# Shaping an antibody Fv against an Aeromonas VCBS domain-containing protein

The target is a VCBS domain-containing protein from Aeromonas, possibly a single domain of it.

Target sequence: DESNPTLTETGTLTVTDVDGADEAKFLAGNGVASTGALGSLSITEGGAWSYNVDNSKVQYLGEGETKVETFTVASVDGTTHTVTITITGVNDAALITGTDTGG

Starting Fv: VH: QVQLVQSGAEVKKPGASVKVSCKASGYTFTDYGMNWMRQAPGQGLEWMGWIRIRYRKPTYADKFQGRVTFTLDTSISTAYMELSRLRSDDTAVYYCARSVGWKRNINFAKWGQGTLVTVSS VL: DVVMTQSPLSLPVTLGQPASISCRSSQSLLRTNGVSYLHWYLQKPGQSPQLLIYLALFQAWGVPDRFSGSGSGTDFTLKISRVEAEDVGVYYCMQSIQLPETFGQGTKLEIK

Structure prediction before any mutation:
């Protein structure tokens, strides 16, 4: 966790609120992680999210093996949104990709 | 980074008034609501009311209606809570807290450090 | 006013063991959007409250994953999977479905 200990992925969620822009914000925090998640996610009120996981926790993945983790966050109007993180083993390394699906 | 810094401790006599300030930094002051809570020594938390800063619209809990006033100085990003006709049971730590949402509070993620107000003869 | 009732009010726990705190509201905190307007705070000794869980289920920023919330409507639970020394303090639930916002009485968690 000192030299190259953390793998990171980022992205942005957006929310469109027909009733007004003043509720077009996310509730900042870590959300709700799927069971067994190895990493953590944070999101800002503007929807910018960051996922982090200790590289050591994902070293067990062989080439082409994947671990999928989901993180559910909420916007001010109570609507939930999901960020899906896929960790893929690549030649004794890990590649992290993230996709977002609105709810 | 978001900070709420409150004015220092106060000692007051019964019948006096106290005005506590809460200075905000690290965000756009007018985009959020400001809430006031208090906590008597050894007791739980009690909501006193909130102000929707953009609209300068205070809402007071019924218990404090008529004794509490929320005011603002947006030029210095500061909210104020004034409580009048103090009694000994007003002795408490007073907190400001920022809320999200303009139609209703959601939660209070950012709190000031608290201001002890002691009311004694 | 919505009355929030916590149990237990005093919770001595051995380090490393789980802890569970219950909060019950006098009326439903669930809105038609499907979420319950119930939040959990921790007040560590000498500090202001800090948000742990919002909308019953969601972790606030910087909160360790050993803290989790569950429940809906009127019955809610905060769980700590493995209590650490830094978890000492008073835990409060709060509702924000209607004014005035109201808090539970608090649950004092101590290491025994």
């Amino acid at each position: 966790d000192e030299s190259n200990p953390t793998l990171t992925e980022t992205g942005t969620l957006t929310v469109t609120d027909v009733d007004g822009a003043d509720e077009a914000k996310f509730l900042a925090g870590n959300g709700v992680a799927s069971t067994g998640a190895l990493g953590s996610l944070s999101i800002t009120e503007g929807g910018a999210w960051s996922y982090n996981v200790d590289n050591s926790k994902v070293q067990y993945l062989g080439e082409g093996e994947t671990k999928v983790e989901t993180f559910t966050v909420a916007s001010v109007d109570g609507t939930t949104h999901t960020v899906t993180i896929t960790i893929t083993g690549v030649n004794d390394a890990a590649l992290i990709t993230g996709t977002d699906t609105g709810g | 980074q978001v900070q709420l810094v409150q004015s220092g401790a106060e000692v007051k006599k019964p019948g006096a008034s106290v005005k506590v300030s809460c200075k905000a930094s690290g965000y756009t002051f007018t985009d959020y609501g400001m809430n006031w809570m208090r906590q008597a020594p050894g007791q739980g938390l009690e909501w006193m009311g909130w102000i929707r800063i953009r609209y300068r619209k205070p809402t007071y809990a019924d218990k404090f209606q008529g004794r509490v006033t929320f005011t603002l100085d947006t030029s210095i990003s500061t909210a104020y809570m004034e409580l009048s006709r103090l009694r000994s049971d007003d002795t408490a730590v007073y907190y400001c807290a920022r809320s999200v949402g303009w139609k209703r509070n959601i939660n209070f993620a950012k709190w000031g450090q608290g201001t002890l107000v002691t009311v004694s003869s | 006013d919505v009355v929030m009732t916590q149990s237990p009010l005093s919770l001595p726990v051995t380090l490393g063991q789980p802890a569970s705190i219950s909060c019950r509201s006098s009326q439903s905190l669930l809105r038609t959007n499907g979420v319950s307007y119930l939040h959990w705070y921790l007040q560590k000794p000498g500090q202001s409250p800090q948000l742990l869980i919002y909308l019953a289920l969601f972790q606030a920023w910087g909160v360790p994953d050993r803290f989790s919330g569950s429940g809906s409507g009127t019955d809610f639970t905060l769980k700590i999977s493995r209590v650490e020394a830094e978890d000492v303090g008073v835990y409060y639930c709060m509702q924000s479905i209607q004014l005035p916002e109201t808090f539970g009485q608090g649950t004092k968690l101590e290491i025994k």

All structures and binding effects here are computed predictions, not experimental measurements.

## CDR-L2 and the surface around Leu27

Design 1 combines L:Tyr54Gln, L:Leu55Phe and L:Phe58Ile. (H: and L: mark the binder's heavy and light chains, each numbered sequentially; target residues have no prefix.) The framework residue L:Tyr54 hydrogen-bonds to the backbone of Leu27 and, with L:Leu55, packs against that residue. L:Phe58 covers Gly31, Val32, Thr72, Val73 and Ala74.

The predicted effect is unfavorable for binding, so the starting Fv remains the parent, the best design so far. No reliable complex emerges. Losing two aromatic rings may matter, but no single mutation can be blamed.

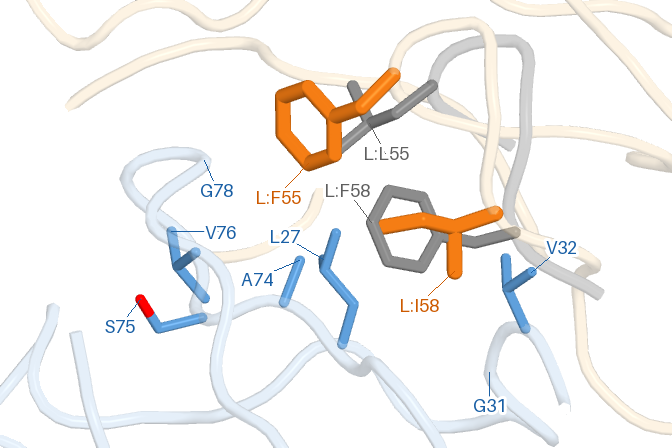
L:Phe58Ile and L:Leu55Phe, with old side chains gray, new ones orange, and target residues including Leu27, Val32 and Ala74 blue. Each close-up shows one of several predicted models, with close polar atoms joined by dashes; only those that persist from model to model count as bonds in the text.

Design 2 makes L:Ala60Gln, at a CDR-L2 residue whose backbone hydrogen-bonds to Asn30. The prediction is a probably neutral change, and the parent stays. Glutamine keeps that bond, presumably because it needs no particular side chain, although L:Val63 loses its own bond to Asn30.

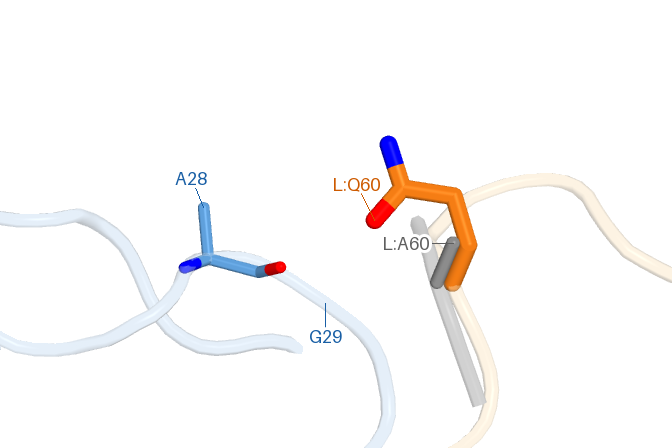
L:Ala60Gln beside Ala28 and Gly29.

## CDR-H3 and the acidic pair Asp22 and Glu23

Design 3 combines H:Val100Thr, H:Lys103Arg and L:Val35Thr. H:Val100 rests on Leu27 and Val76, while H:Lys103 only grazes Glu23 and L:Val35 brushes Gly78. The set is expected to weaken binding and is dropped. The binder cannot be placed with confidence, leaving the cause unresolved.

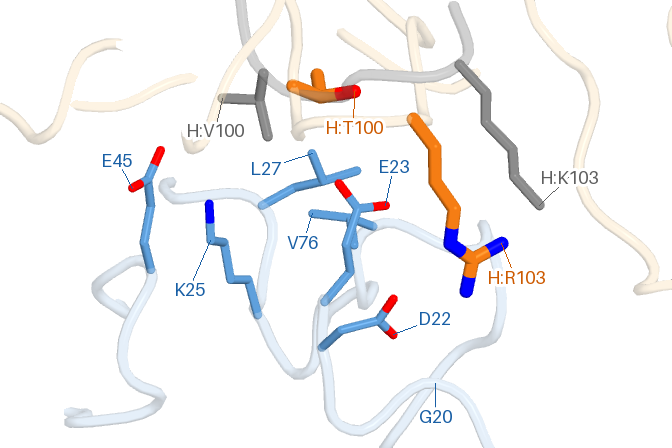
H:Lys103Arg and H:Val100Thr with Glu23, Lys25, Leu27 and Val76.

Design 4, H:Trp102Lys, replaces a tryptophan that lies against Asp22 and hydrogen-bonds to it. For binding to the target, the mutation is predicted to be detrimental, and it is not kept. There is no dependable pose to inspect, but a positive charge near acidic residues is apparently not enough.

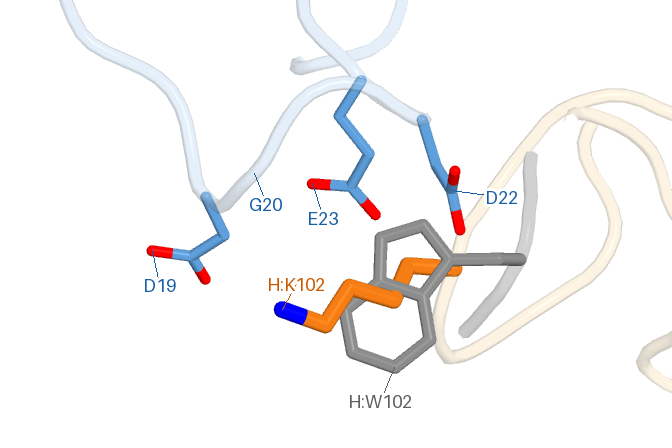
H:Trp102Lys near Asp19, Asp22 and Glu23.

Design 5, H:Trp102Gly, removes the same side chain from Asp22. This form is predicted to grip the target more tightly and becomes the parent.

The glycine backbone hydrogen-bonds to Glu23 and to the backbone of Asp22. H:Arg52 gains a salt bridge with Asp22 and the H:Val100 backbone bonds to Lys25, while L:Asn33 and L:Gln59 lose some contacts. Glycine's small size and flexibility probably let the loop's main chain approach the target.

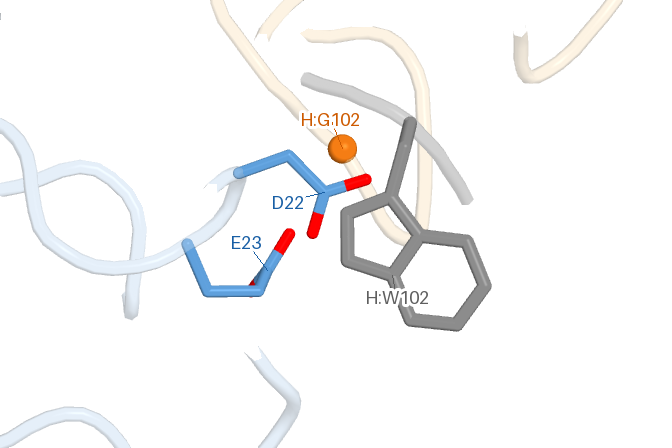
H:Trp102Gly with Asp22 and Glu23.

## The hydrophobic patches at Leu27 and Val32

Design 6 combines H:Ile106Asn, L:Tyr54Glu and L:Phe58Val. The isoleucine and tyrosine both contact Leu27, the tyrosine also bonding to its backbone, and the phenylalanine covers the Val32 patch. The computed effect is strongly unfavorable, and the set is discarded. No credible pose is found. Stripping nonpolar surface from both patches is a plausible cause, though the contributions cannot be separated here.

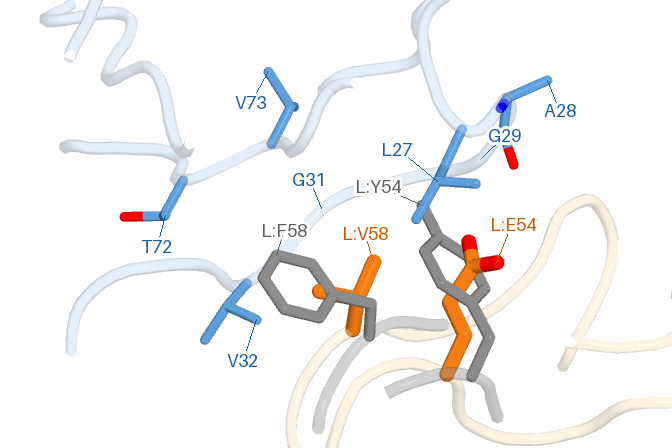
L:Phe58Val and L:Tyr54Glu with Leu27, Ala28, Val32 and Thr72.

Design 7, H:Asn107Val, alters a CDR-H3 residue that just reaches Leu27. It is modelled as probably a worse binder and is set aside. Valine makes no closer contact, and the H:Val100 backbone loses its bond to Lys25. The asparagine may therefore help by shaping the loop.

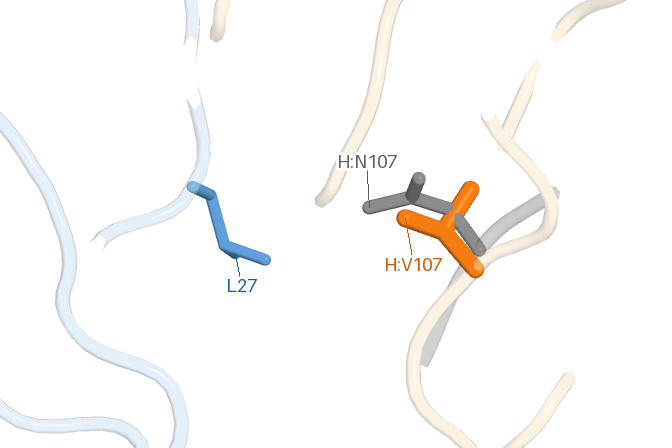
H:Asn107Val beside Leu27.

Design 8 makes L:Phe58Leu alone, replacing the ring that spans Gly31, Val32 and Thr72 through Ala74. It is expected to weaken binding greatly, and the parent stands. No trustworthy complex is obtained. Since leucine is also hydrophobic, the ring's size or flat shape seems to matter.

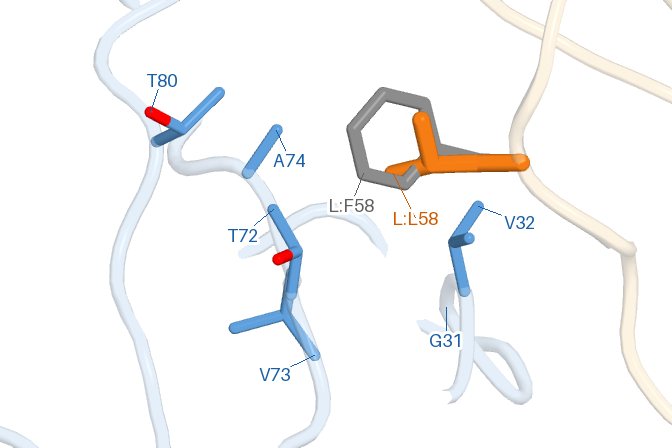
L:Phe58Leu with Gly31, Val32, Thr72, Val73 and Ala74.

## From Val76 and Gly78 across to Lys25

Design 9 combines H:Arg104Thr, L:Val35Ser and L:Leu57Ile. All three old residues make only glancing contacts: the arginine with Glu23, the valine with Gly78 and Thr80, and the leucine with Val32. For binding, the combination is predicted to be beneficial, and all three mutations enter the parent.

L:Ser35 hydrogen-bonds to the Gly78 backbone, L:Ile57 settles against Val32, and H:Thr104 lightly meets Val76 and Asp77. Among other shifts, L:Tyr37 gains a bond to the Asp77 backbone. Turning marginal contacts into firmer ones probably helps, but the credit belongs to the set.

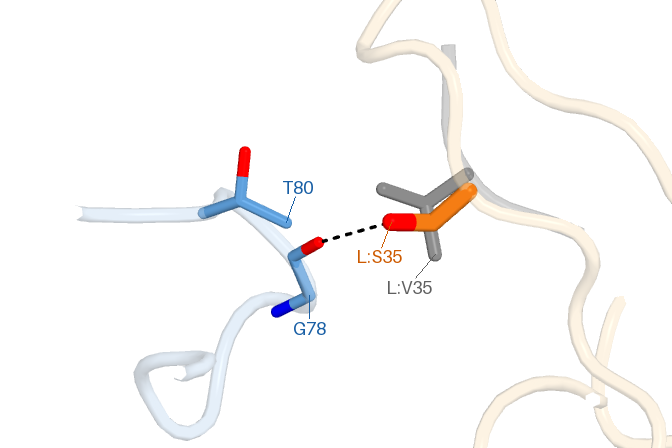
L:Val35Ser beside Gly78 and Thr80.

Design 10 makes H:Val100Ser. In this parent, the valine touches Lys25, Leu27, Glu45 and Val76, and its backbone bonds to Lys25. The serine form is predicted to hold the target more tightly and is carried forward.

Serine merely skims Leu27 and Val76. H:Asp31 trades its backbone bond to Lys25 for a salt bridge, while H:Tyr32 stops packing against Glu45 and H:Arg52 loses a salt bridge with Glu23. A smaller residue may let neighboring loops settle, but the contacts do not clearly explain the gain.

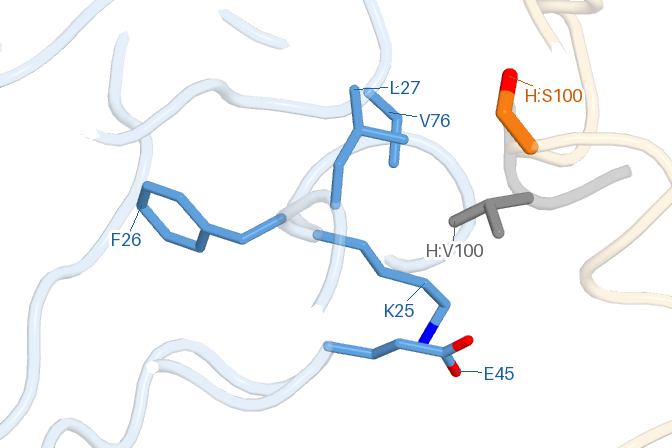
H:Val100Ser among Lys25, Leu27, Glu45 and Val76.

Design 11, L:Leu55Phe, enlarges a CDR-L2 side chain lying against Leu27 and Gly78. The predicted effect is unfavorable, so leucine stays. Phenylalanine keeps both contacts and adds Ala74, and other light-chain contacts grow. However, the heavy chain loses the H:Asp31 salt bridge and packing by H:Thr104 and H:Ile106. The extra bulk may tilt the Fv at the heavy chain's expense.

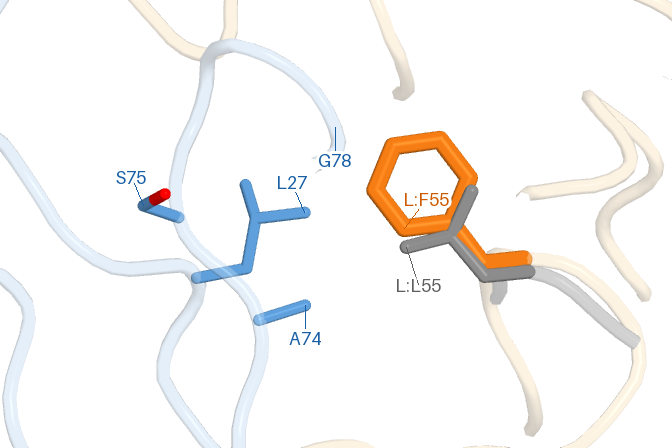
L:Leu55Phe with Leu27, Ala74 and Gly78.

## CDR-L2 and the surrounding loops

Design 12, L:Ala60Glu, changes a residue now in faint contact with Ala28 and Gly29. By prediction it is probably a worse binder, and it is not adopted. Glutamate also stays peripheral, and L:Trp61 loses contact with Gly29. Because glutamine was tolerated in an earlier parent, negative charge facing an acidic target is a possible cause.

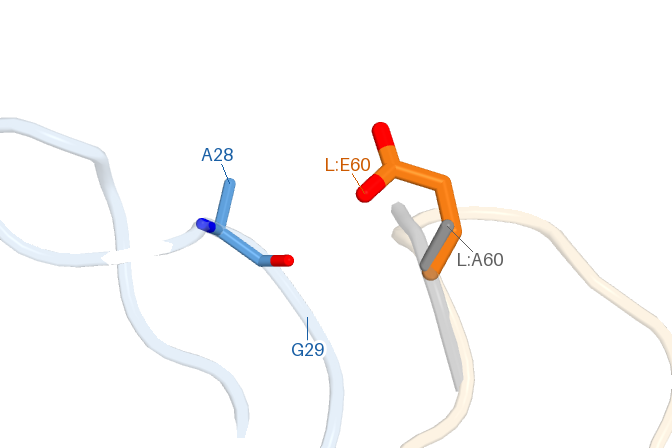
L:Ala60Glu beside Ala28 and Gly29.

Design 13 combines H:Asp31Ser, H:Gly102Asn and L:Phe58Leu. The aspartate touches Asp22 and forms a salt bridge with Lys25, the glycine backbone bonds to Asp22 and Glu23, and the ring covers Val32, Thr72 and Val73. The set is expected to weaken binding and is left behind.

H:Ser31 offers Lys25 only a backbone bond, while H:Asn102 still bonds to both acidic residues. L:Leu58 retains the ring's partners and adds Gly31, so leucine can fit in this setting, unlike in design 8. L:Tyr54 loses its hold on Ala28. Any of the three mutations could contribute to the decline.

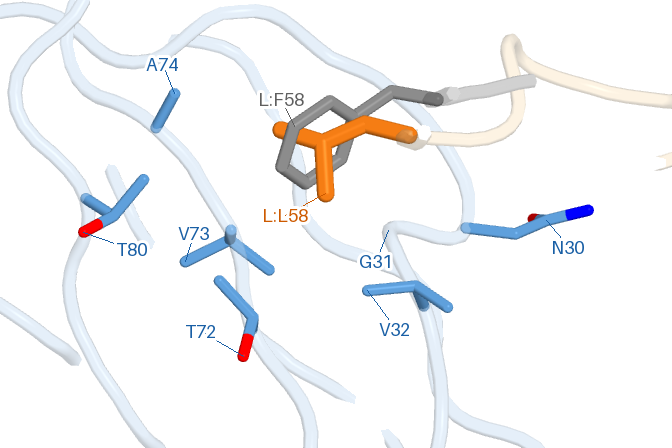
L:Phe58Leu with Gly31, Val32, Thr72 and Val73.

Design 14 makes L:Tyr37Trp in CDR-L1, where tyrosine bonds to the Asp77 backbone and leans on Gly78. For binding, the mutation is computed to be neutral, and the parent is unchanged. Tryptophan packs against both residues without that bond, and L:Asn33 gains a bond to the Gly78 backbone. H:Thr104 and L:Leu55 each lose some packing, so gains and losses seem to cancel.

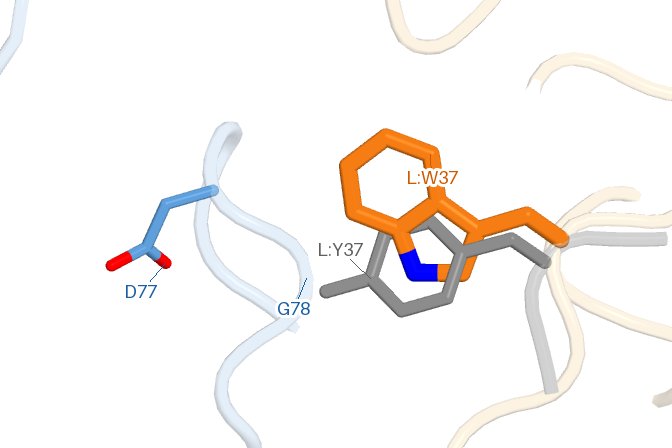
L:Tyr37Trp beside Asp77 and Gly78.

Design 15, L:Phe58Ile, puts a branched side chain in place of the ring on Val32, Thr72 and Val73. This form is predicted to grip less tightly and is not retained. Isoleucine reaches Gly31 and Val32 but no longer the Thr72 strand, and L:Trp61 loses Gly29, Ser42 and Ile43. The ring may both span the patch and position the rest of CDR-L2.

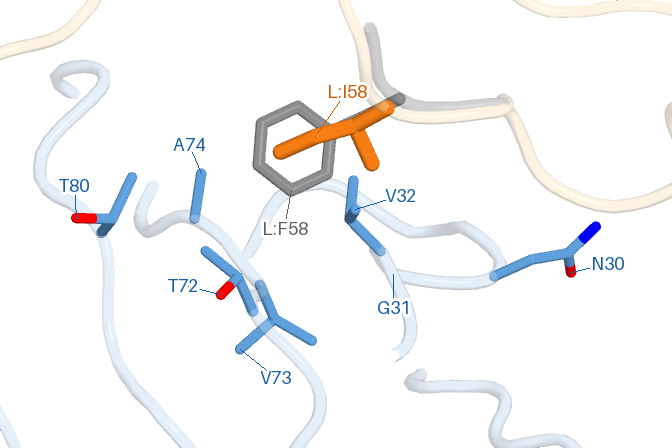
L:Phe58Ile with Gly31, Val32, Thr72 and Val73.

## Side chains facing Glu45, Leu27 and Val32

Design 16 makes H:Tyr32Lys in CDR-H1, where tyrosine lies along Lys25 and hydrogen-bonds to Glu45. The modelled effect is unfavorable, so tyrosine remains. Lysine forms a salt bridge with Glu45, but the H:Asp31 bridge to Lys25 and the H:Gly102 backbone bond to Asp22 disappear. The new ion pair apparently cannot repay those losses.

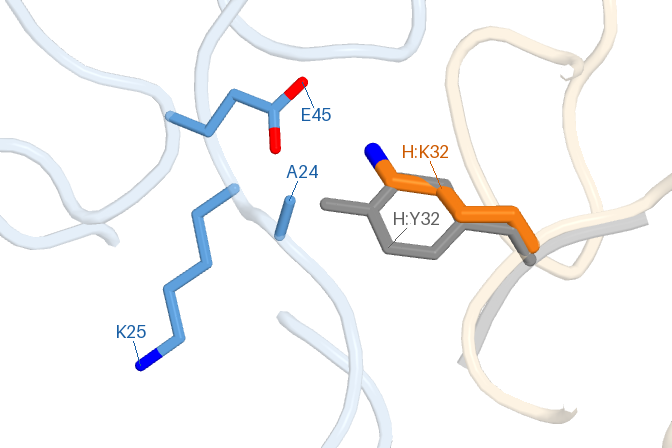
H:Tyr32Lys with Ala24, Lys25 and Glu45.

Design 17, H:Ile106Asn, replaces a CDR-H3 side chain resting on Leu27. It is predicted to be a probably neutral change, and the parent stays. Asparagine instead hydrogen-bonds to the Val76 backbone, while H:Ser100 gains packing against Val76. These contacts may offset the lost one. This suggests that the light-chain mutations mattered more in design 6, although its parent differed.

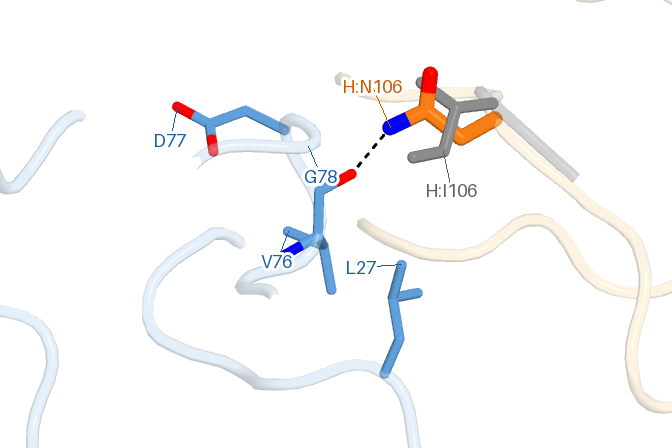
H:Ile106Asn near Leu27, Val76 and Asp77.

Design 18, L:Phe58Ser, exchanges the ring on Val32, Thr72 and Val73 for a small polar group. It is expected to weaken binding greatly and is rejected. No convincing pose remains, probably because serine can neither cover this surface nor replace its nonpolar packing.

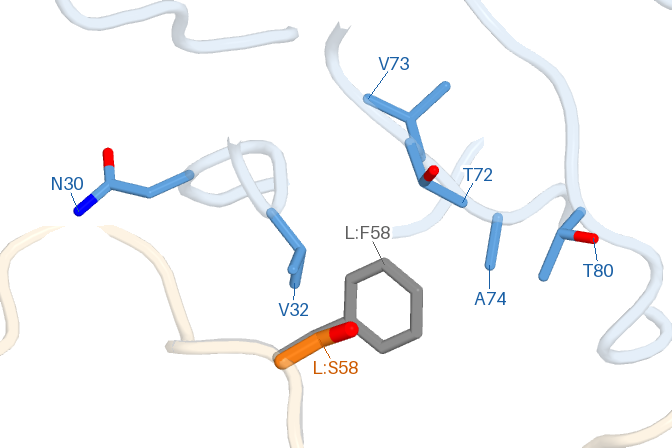
L:Phe58Ser laid onto the parent's pose, with Val32, Thr72 and Val73.

## The whole interface

The best design overall is design 10, carrying H:Val100Ser, H:Trp102Gly, H:Arg104Thr, L:Val35Ser and L:Leu57Ile. It is predicted to bind far better than the starting Fv, and its interface is modelled with confidence.

Final Fv: VH: QVQLVQSGAEVKKPGASVKVSCKASGYTFTDYGMNWMRQAPGQGLEWMGWIRIRYRKPTYADKFQGRVTFTLDTSISTAYMELSRLRSDDTAVYYCARSSGGKTNINFAKWGQGTLVTVSS VL: DVVMTQSPLSLPVTLGQPASISCRSSQSLLRTNGSSYLHWYLQKPGQSPQLLIYLAIFQAWGVPDRFSGSGSGTDFTLKISRVEAEDVGVYYCMQSIQLPETFGQGTKLEIK

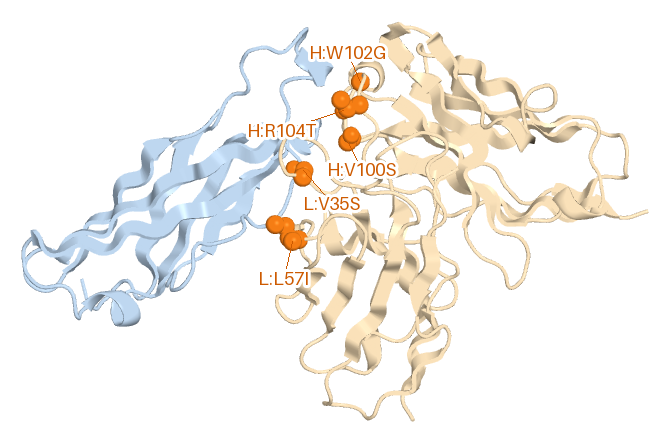
The final complex, with the target pale blue, the binder pale orange and side chains that differ from the start as orange spheres.

The predictions favor an aromatic and hydrophobic light-chain surface: L:Tyr54 and L:Leu55 on Leu27, L:Ile57 and L:Phe58 on the Val32 patch, and L:Trp61 reaching Ser42 through Thr44. The evidence is strongest for L:Phe58, since every design that replaces it fares worse.

In CDR-H3 they favor small residues, serine at H:100 and glycine at H:102, with the main chain bonding to Asp22 and Glu23. Around them, H:Asp31 pairs with Lys25, H:Arg54 with Asp22, and H:Arg98 and H:Tyr32 with Glu45. The hydroxyl-bearing H:Thr104, L:Tyr37 and L:Ser35 meet the backbone from Val76 to Gly78, although the threonine and serine are never tested alone. There is room for tryptophan at L:37 and asparagine at H:106.

The predictions argue against losing the ring at L:58, placing phenylalanine at L:55, glutamate at L:60 or valine at H:107, and introducing lysine at H:32 or H:102 simply because an acidic residue is nearby.